# Binding a BolA-like protein with a helical minibinder

An arginine stands at the start of a helix in the BolA-like protein of Anaplasma phagocytophilum, beside a leucine and a histidine-rich surface. The starting design, a 68-residue minibinder, lays two helices across this site.

Target: MNSNRRLTGSAVSGKTLTSKDRTNAYLQIAAAIECKILDKLGNASVEIVNESDNHIGHLGSAGYAVSHLRVTVISDYFSGMTRLERHRLLHQILEDEIKTLHSITFLLQTNSELSH

Starting binder: RSAREREMEREFNEVLDEHQRTAAEARALKARAGASTELIEAYDRTLLRLERQLYRSVFDFRRFKAAQ

Predicted starting complex, target first:
Amino acid sequence: MNSNRRLTGSAVSGKTLTSKDRTNAYLQIAAAIECKILDKLGNASVEIVNESDNHIGHLGSAGYAVSHLRVTVISDYFSGMTRLERHRLLHQILEDEIKTLHSITFLLQTNSELSH
Amino acid sequence: RSAREREMEREFNEVLDEHQRTAAEARALKARAGASTELIEAYDRTLLRLERQLYRSVFDFRRFKAAQ
Repeated sequence: MNSNRRLTGSAVSGKTLTSKDRTNAYLQIAAAIECKILDKLGNASVEIVNESDNHIGHLGSAGYAVSHLRVTVISDYFSGMTRLERHRLLHQILEDEIKTLHSITFLLQTNSELSH
Repeated sequence: RSAREREMEREFNEVLDEHQRTAAEARALKARAGASTELIEAYDRTLLRLERQLYRSVFDFRRFKAAQ
């Protein structure tokens, strides 16, 4: 049975957040991010790392169930695009999600750029 | 591509590269047992500053492209 969850990356502060609450918030926003990226780019590899635990107690992260995400996208859709153009695209696609996070960072590559 | 656009790209890339190096260092620090709270906070402040610069650069670029 699917839950009708809102696309927010944070729980409302002011209540003690459980580990289950943080996990649910992460799953919601991660699914939204992946879905929007795949809808726009088509064939893409999307990896999302929840770095919120690395920043617990960090200034400005208090009160977020999900505060910090690192998103890696590998797609040949980026071919011929500069890194700045790629970031512009991702900020346009994920405007709603970015607003709900303290920090989100992107690594945006083509398949050929994976080479060392 | 105009000279202004290439300059925006170069400046963005410099900040992005610095952010990536700093983030890798911060991750390595945070993975160690007993890491200094003060040092962790200093890295986090630097990362936030760089991230604000990146967001501003993307915002400025979006405005620049919209004016084309």

All structures and changes in binding described here come from computation, not measurement. Each candidate is made from the reference, the best design so far, and compared with it. Replacements carry forward only when a candidate becomes the reference.

## The target helix from R83 to E95

Binder N13 hydrogen-bonds to target R83 and rests against it. True or false: with N to H at position 13, the binder no longer binds as well as the reference?

Prediction: True, it binds far less well. H13 has no lasting target contact and the binder sits differently, suggesting that the asparagine helps set its position.

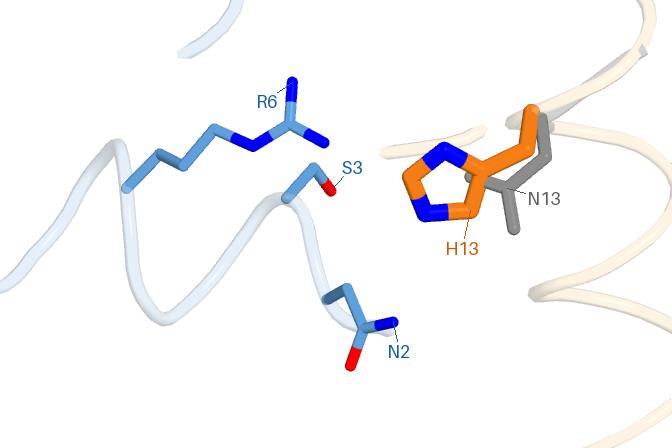
N to H at position 13, with the old side chain gray, the new one orange, and target N2, S3 and R6 blue. The close-ups each come from a single predicted structure, whose polar contacts are dashed; the text counts only contacts that most of the models share.

Binder F12 nestles against target R83, L84 and H87; binder E51 hydrogen-bonds to target S103; binder R62 forms a salt bridge with target E95. How do F to Y at position 12, E to D at 51 and R to N at 62 look for binding?

Prediction: Poor; binding deteriorates sharply. Y12 keeps its neighbors and hydrogen-bonds to target H87, but D51 only grazes the target, and N62 trades the salt bridge for a hydrogen bond to target R88. Shorter reach may contribute, though no replacement is isolated.

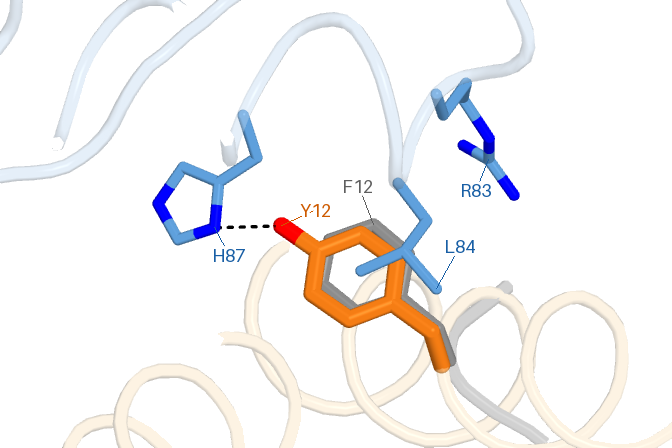
F to Y at position 12, with target R83, L84 and H87.

What is N to R at position 13, the hydrogen-bond partner of target R83, likely to do to binding?

Prediction: Likely diminish it greatly. No reliable bound arrangement emerges. A long, positive side chain plausibly clashes with the target's arginine.

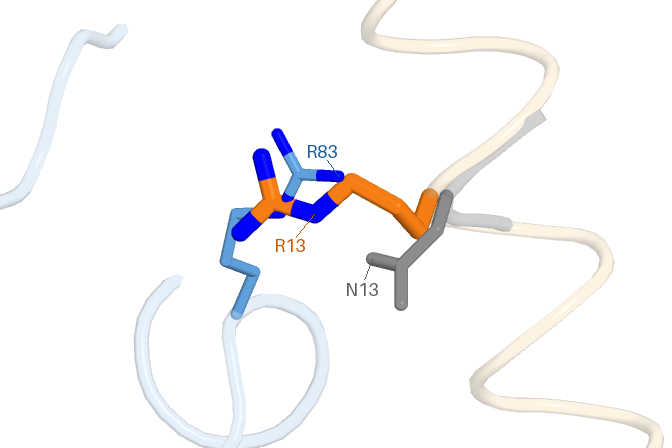
N to R at position 13, with target R83.

Binder R27 lies near the like-charged target R70, binder V58 touches target H87 and H91, and binder R62 meets target R88, Q92 and E95. True or false: R to Y at position 27, V to H at 58 and R to Y at 62 together weaken binding?

Prediction: True, by a wide margin. The binder cannot be placed with confidence. The new rings may crowd the target helix, but their effects cannot be separated.

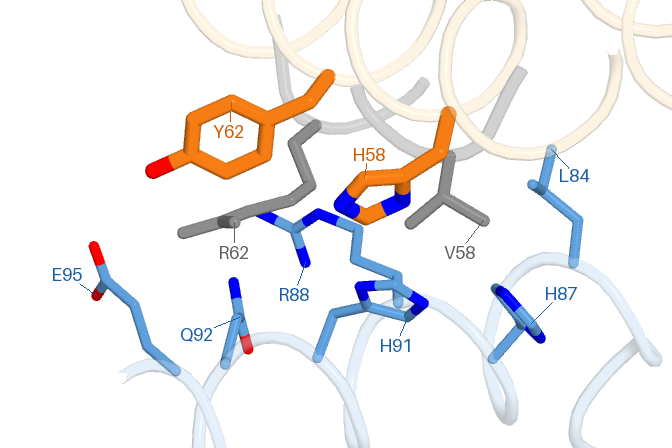
V to H at position 58 and R to Y at 62, with target H87, R88, H91, Q92 and E95.

## The strand at S103 and the neighboring helix

Binder Y55 lies against target H91 and hydrogen-bonds to the backbone of target I104. How does Y to K at position 55 look for binding?

Prediction: Promising; binding improves greatly, and this candidate becomes the reference. K55 only brushes target H91, I98, L101 and H102, so its contacts do not explain the gain.

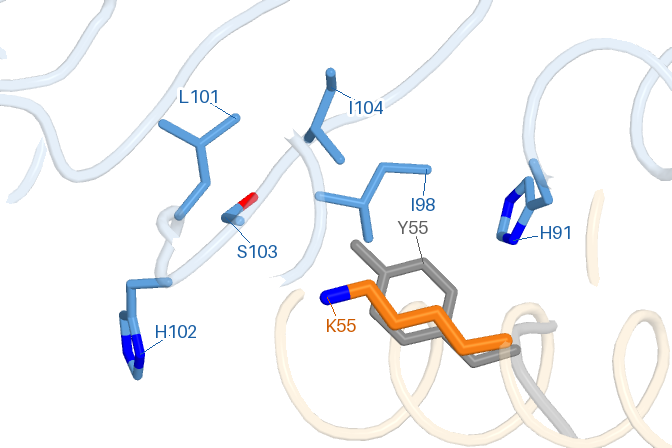
Y to K at position 55, with target H91, I98, L101, H102 and I104.

Binder N13, L48 and E51 contact target R83, H102 and S103, respectively. What are N to Y at position 13, L to N at 48 and E to T at 51 likely to do to binding?

Prediction: Likely diminish it. Y13 touches target R83 without the hydrogen bond, while N48 and T51 scarcely reach their partners. Binder D17 also loses its salt bridge to R83. New hydrogen bonds from binder E9 apparently do not compensate.

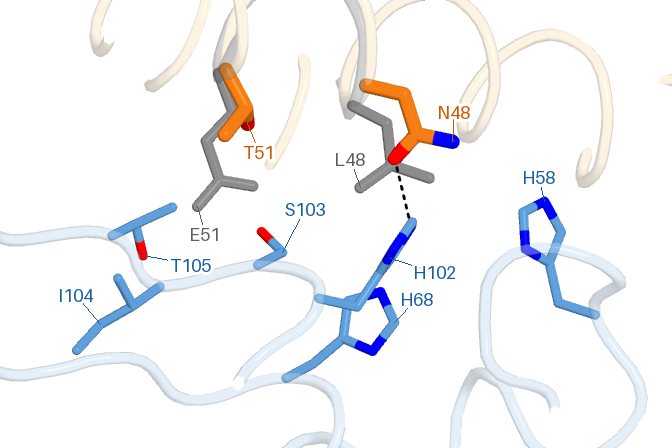
E to T at position 51 and L to N at 48, with target H58, H102, S103 and T105.

## The patch around L84 and H87

Binder F12 and L16 both lean on target R83 and H87, and binder K65 touches target R88. True or false: with F to K at position 12, L to E at 16 and K to W at 65, binding falls below the reference?

Prediction: True, far below. No dependable complex forms. Placing charges where nonpolar side chains meet the target is one plausible cause.

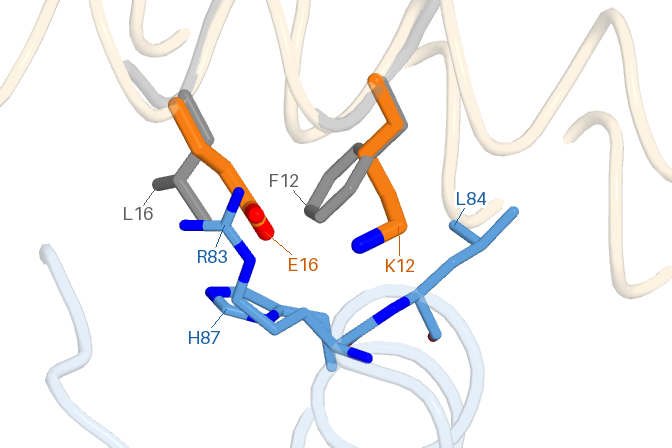
F to K at position 12 and L to E at 16, with target R83, L84 and H87.

The ring of binder F12 covers target R83, L84 and H87. How does F to M at position 12 look for binding?

Prediction: Poor; binding drops steeply. The binder shifts, and M12 holds no steady contact. Hydrophobicity alone seems insufficient here.

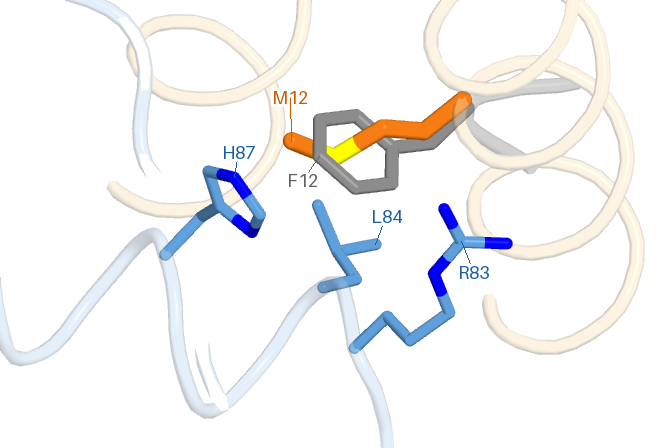
F to M at position 12, with target R83, L84 and H87.

Binder F12 occupies that patch, while binder K30 skims target N54 and H55, and binder K55 skims target H91 and H102. What are F to V at position 12, K to G at 30 and K to F at 55 likely to do to binding?

Prediction: Likely reduce it severely. The binder's placement is uncertain. Losing the ring at 12 and restoring one at 55 both fit earlier results, and glycine may loosen the helix.

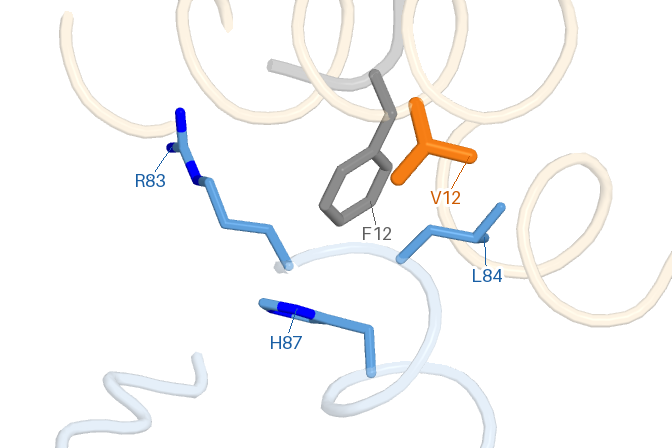
F to V at position 12, with target R83, L84 and H87.

Binder V58 sits against target H87, R88 and H91. True or false: with V to Q at position 58, the binder falls short of the reference?

Prediction: True, it binds less well. Q58 adds contact with target L84 and a hydrogen bond to the R88 backbone, but binder E9 and K65 lose their packing against L84 and R88, respectively. The longer side chain may disturb the surrounding fit.

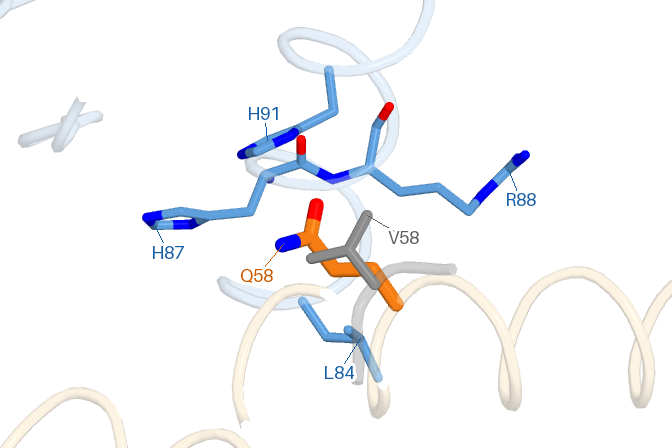
V to Q at position 58, with target L84, H87, R88 and H91.

## The rim at E85, S103 and H58

Binder R1 forms a salt bridge with target E85, binder L16 touches target R83 and H87, and binder E51 meets target S103 and T105. What are R to H at position 1, L to K at 16 and E to A at 51 likely to do to binding?

Prediction: Likely weaken it greatly. No convincing bound position appears. Lysine may repel target R83, and alanine cannot keep the side-chain hydrogen bond to target S103.

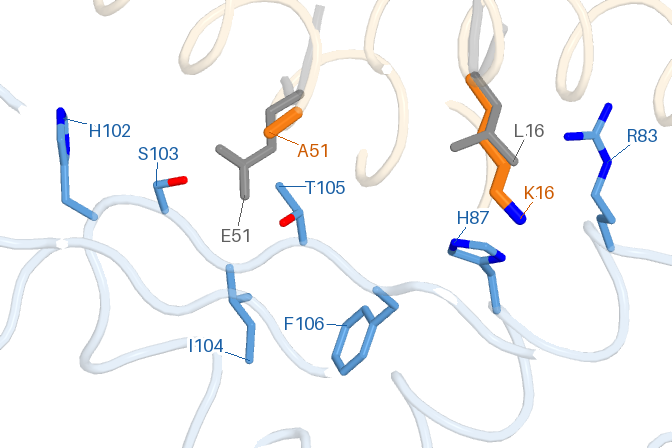
E to A at position 51 and L to K at 16, with target R83, H87, S103 and T105.

Target E85 pairs with binder R1 but also lies near the like-charged binder E5, while target S103 bonds to binder E51. How do R to H at position 1, E to L at 5 and E to G at 51 look for binding?

Prediction: Poor; binding declines. None of the new residues stays in touch with the target. Any relief from repulsion appears to be outweighed by the lost contacts.

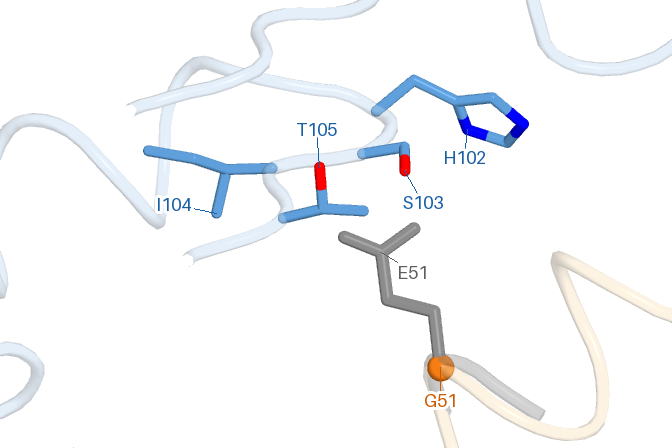
E to G at position 51, with target H102, S103, I104 and T105.

Binder E41 just reaches target I56. True or false: E to L at position 41 weakens binding?

Prediction: False; it binds about as well, and the reference stays. L41 settles against target H58, a contact perhaps too peripheral to matter.

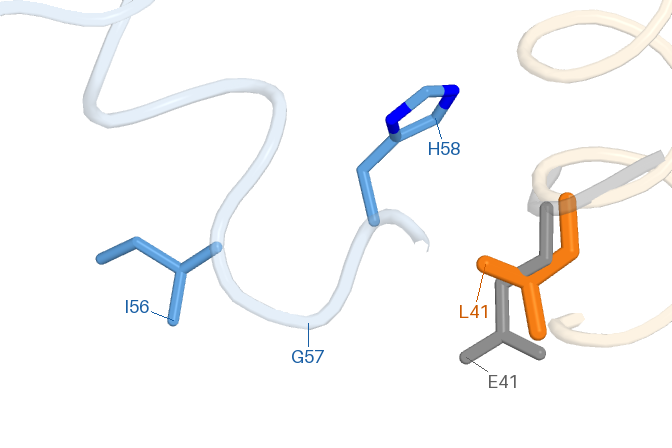
E to L at position 41, with target I56, G57 and H58.

Binder R1 pairs with target E85, binder N13 bonds to target R83, and binder D44 grazes target N54, H55 and H58. How do R to T at position 1, N to Y at 13 and D to Q at 44 look for binding?

Prediction: Poor; binding is much weaker. The binder adopts another orientation, with Y13 against target L7 and neither T1 nor Q44 engaged. This fits a positioning role for N13, without isolating it.

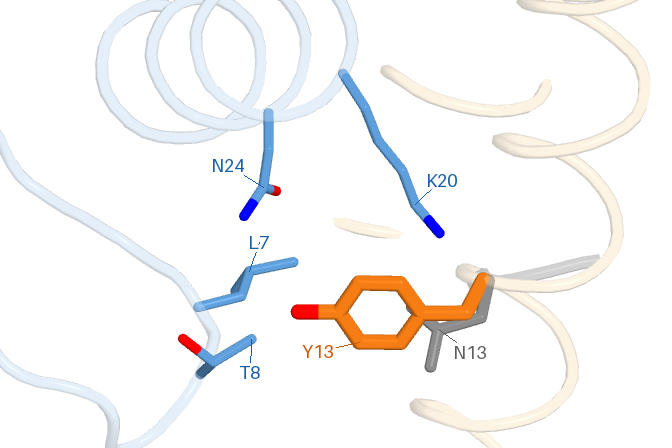
N to Y at position 13, with target L7, T8, K20 and N24.

## From T82 across to the histidine loops

Binder E9 touches target T82 and L84, near the negative target E85. What is E to D at position 9 likely to do to binding?

Prediction: Likely little, so the reference stays. D9 keeps the packing and hydrogen-bonds to target T82 and the L84 backbone. Such bonds may simply replace bonds to water.

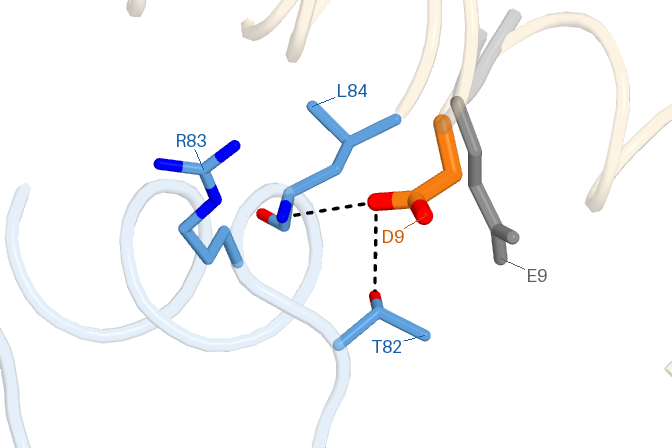
E to D at position 9, with target T82, R83 and L84.

True or false: F to S at position 12, removing the ring that meets target R83, L84 and H87, weakens binding?

Prediction: True, it binds less well. S12 retains only target L84, while binder L54 gains contact with target H87 and binder D44 bonds to target H58. These adjustments may explain why serine costs less than methionine.

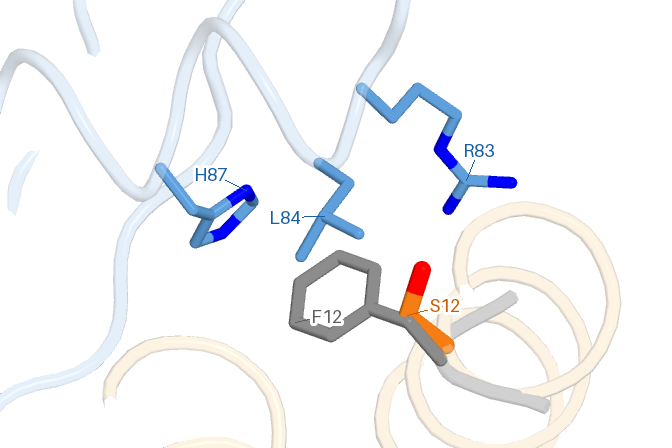
F to S at position 12, with target R83, L84 and H87.

Binder M8 makes glancing contact with target L84. How does M to L at position 8 look for binding?

Prediction: Unremarkable; binding is essentially unchanged, and the reference stays. L8 touches L84 just as lightly, suggesting a marginal position.

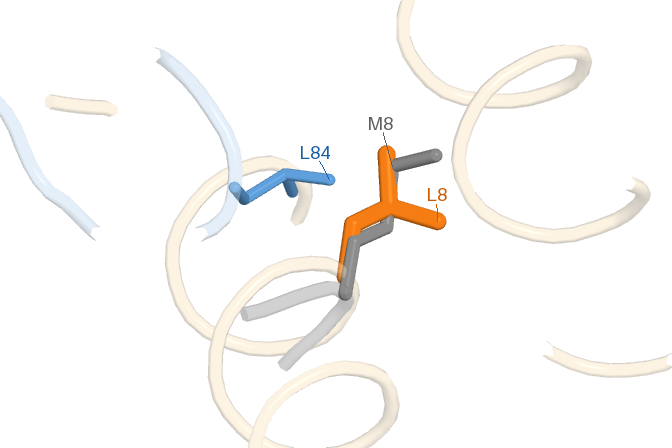
M to L at position 8, with target L84.

Binder L16 rests on target R83 and H87, binder I40 has no regular partner, and binder L48 touches target H102. What are L to F at position 16, I to V at 40 and L to D at 48 likely to do to binding?

Prediction: Likely enhance it, making this the reference. F16 keeps the same partners, V40 remains out of contact, and D48 hydrogen-bonds to target H58 and H102. An aromatic ring suits arginine and histidine, and a carboxylate can accept bonds from histidines, so either or both may help.

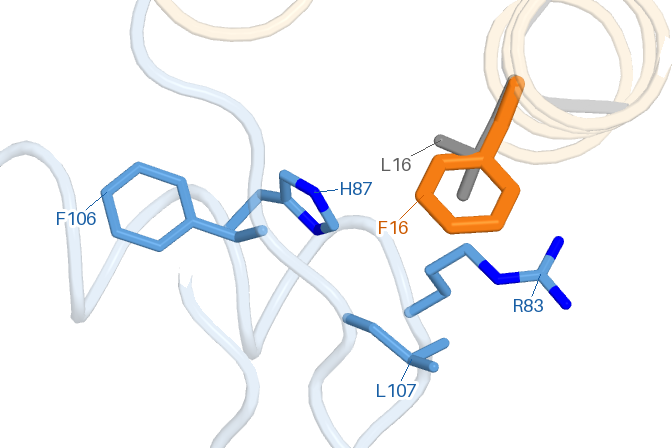
L to F at position 16, with target R83, H87, F106 and L107.

## The whole interface

The best design carries Y to K at position 55, L to F at 16, I to V at 40 and L to D at 48. It is predicted to bind far better than the start.

Final binder: RSAREREMEREFNEVFDEHQRTAAEARALKARAGASTELVEAYDRTLDRLERQLKRSVFDFRRFKAAQ

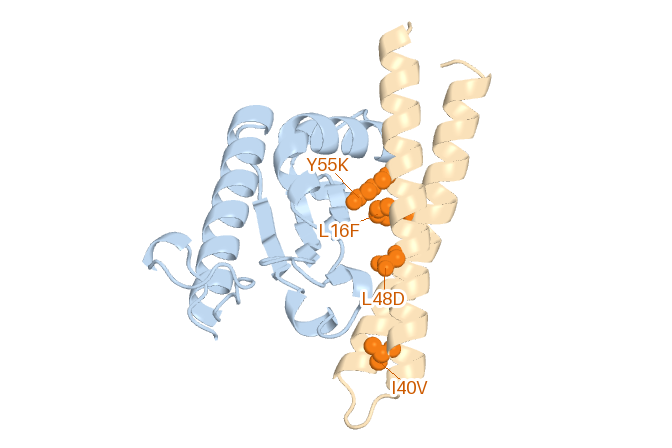
The final complex, with the target pale blue, the binder pale orange, and side chains that differ from the start as orange spheres.

On the binder's first helix, the predictions favor phenylalanine at 12 and a nonpolar side chain at 16 against target R83 and H87, with binder N13 and D17 supplying polar partners for R83. On the second, they favor a compact valine at 58 and lysine over tyrosine at 55. Evidence from combined replacements also supports aspartate at 48 for target H58 and H102, glutamate at 51 for target S103, and arginine at 62 for target E95.

Binder positions 8, 9 and 41 tolerate the replacements tried. The predictions argue against replacing F12, putting larger side chains at 13 or 58, placing a charge at 16, or shortening the side chain at 51.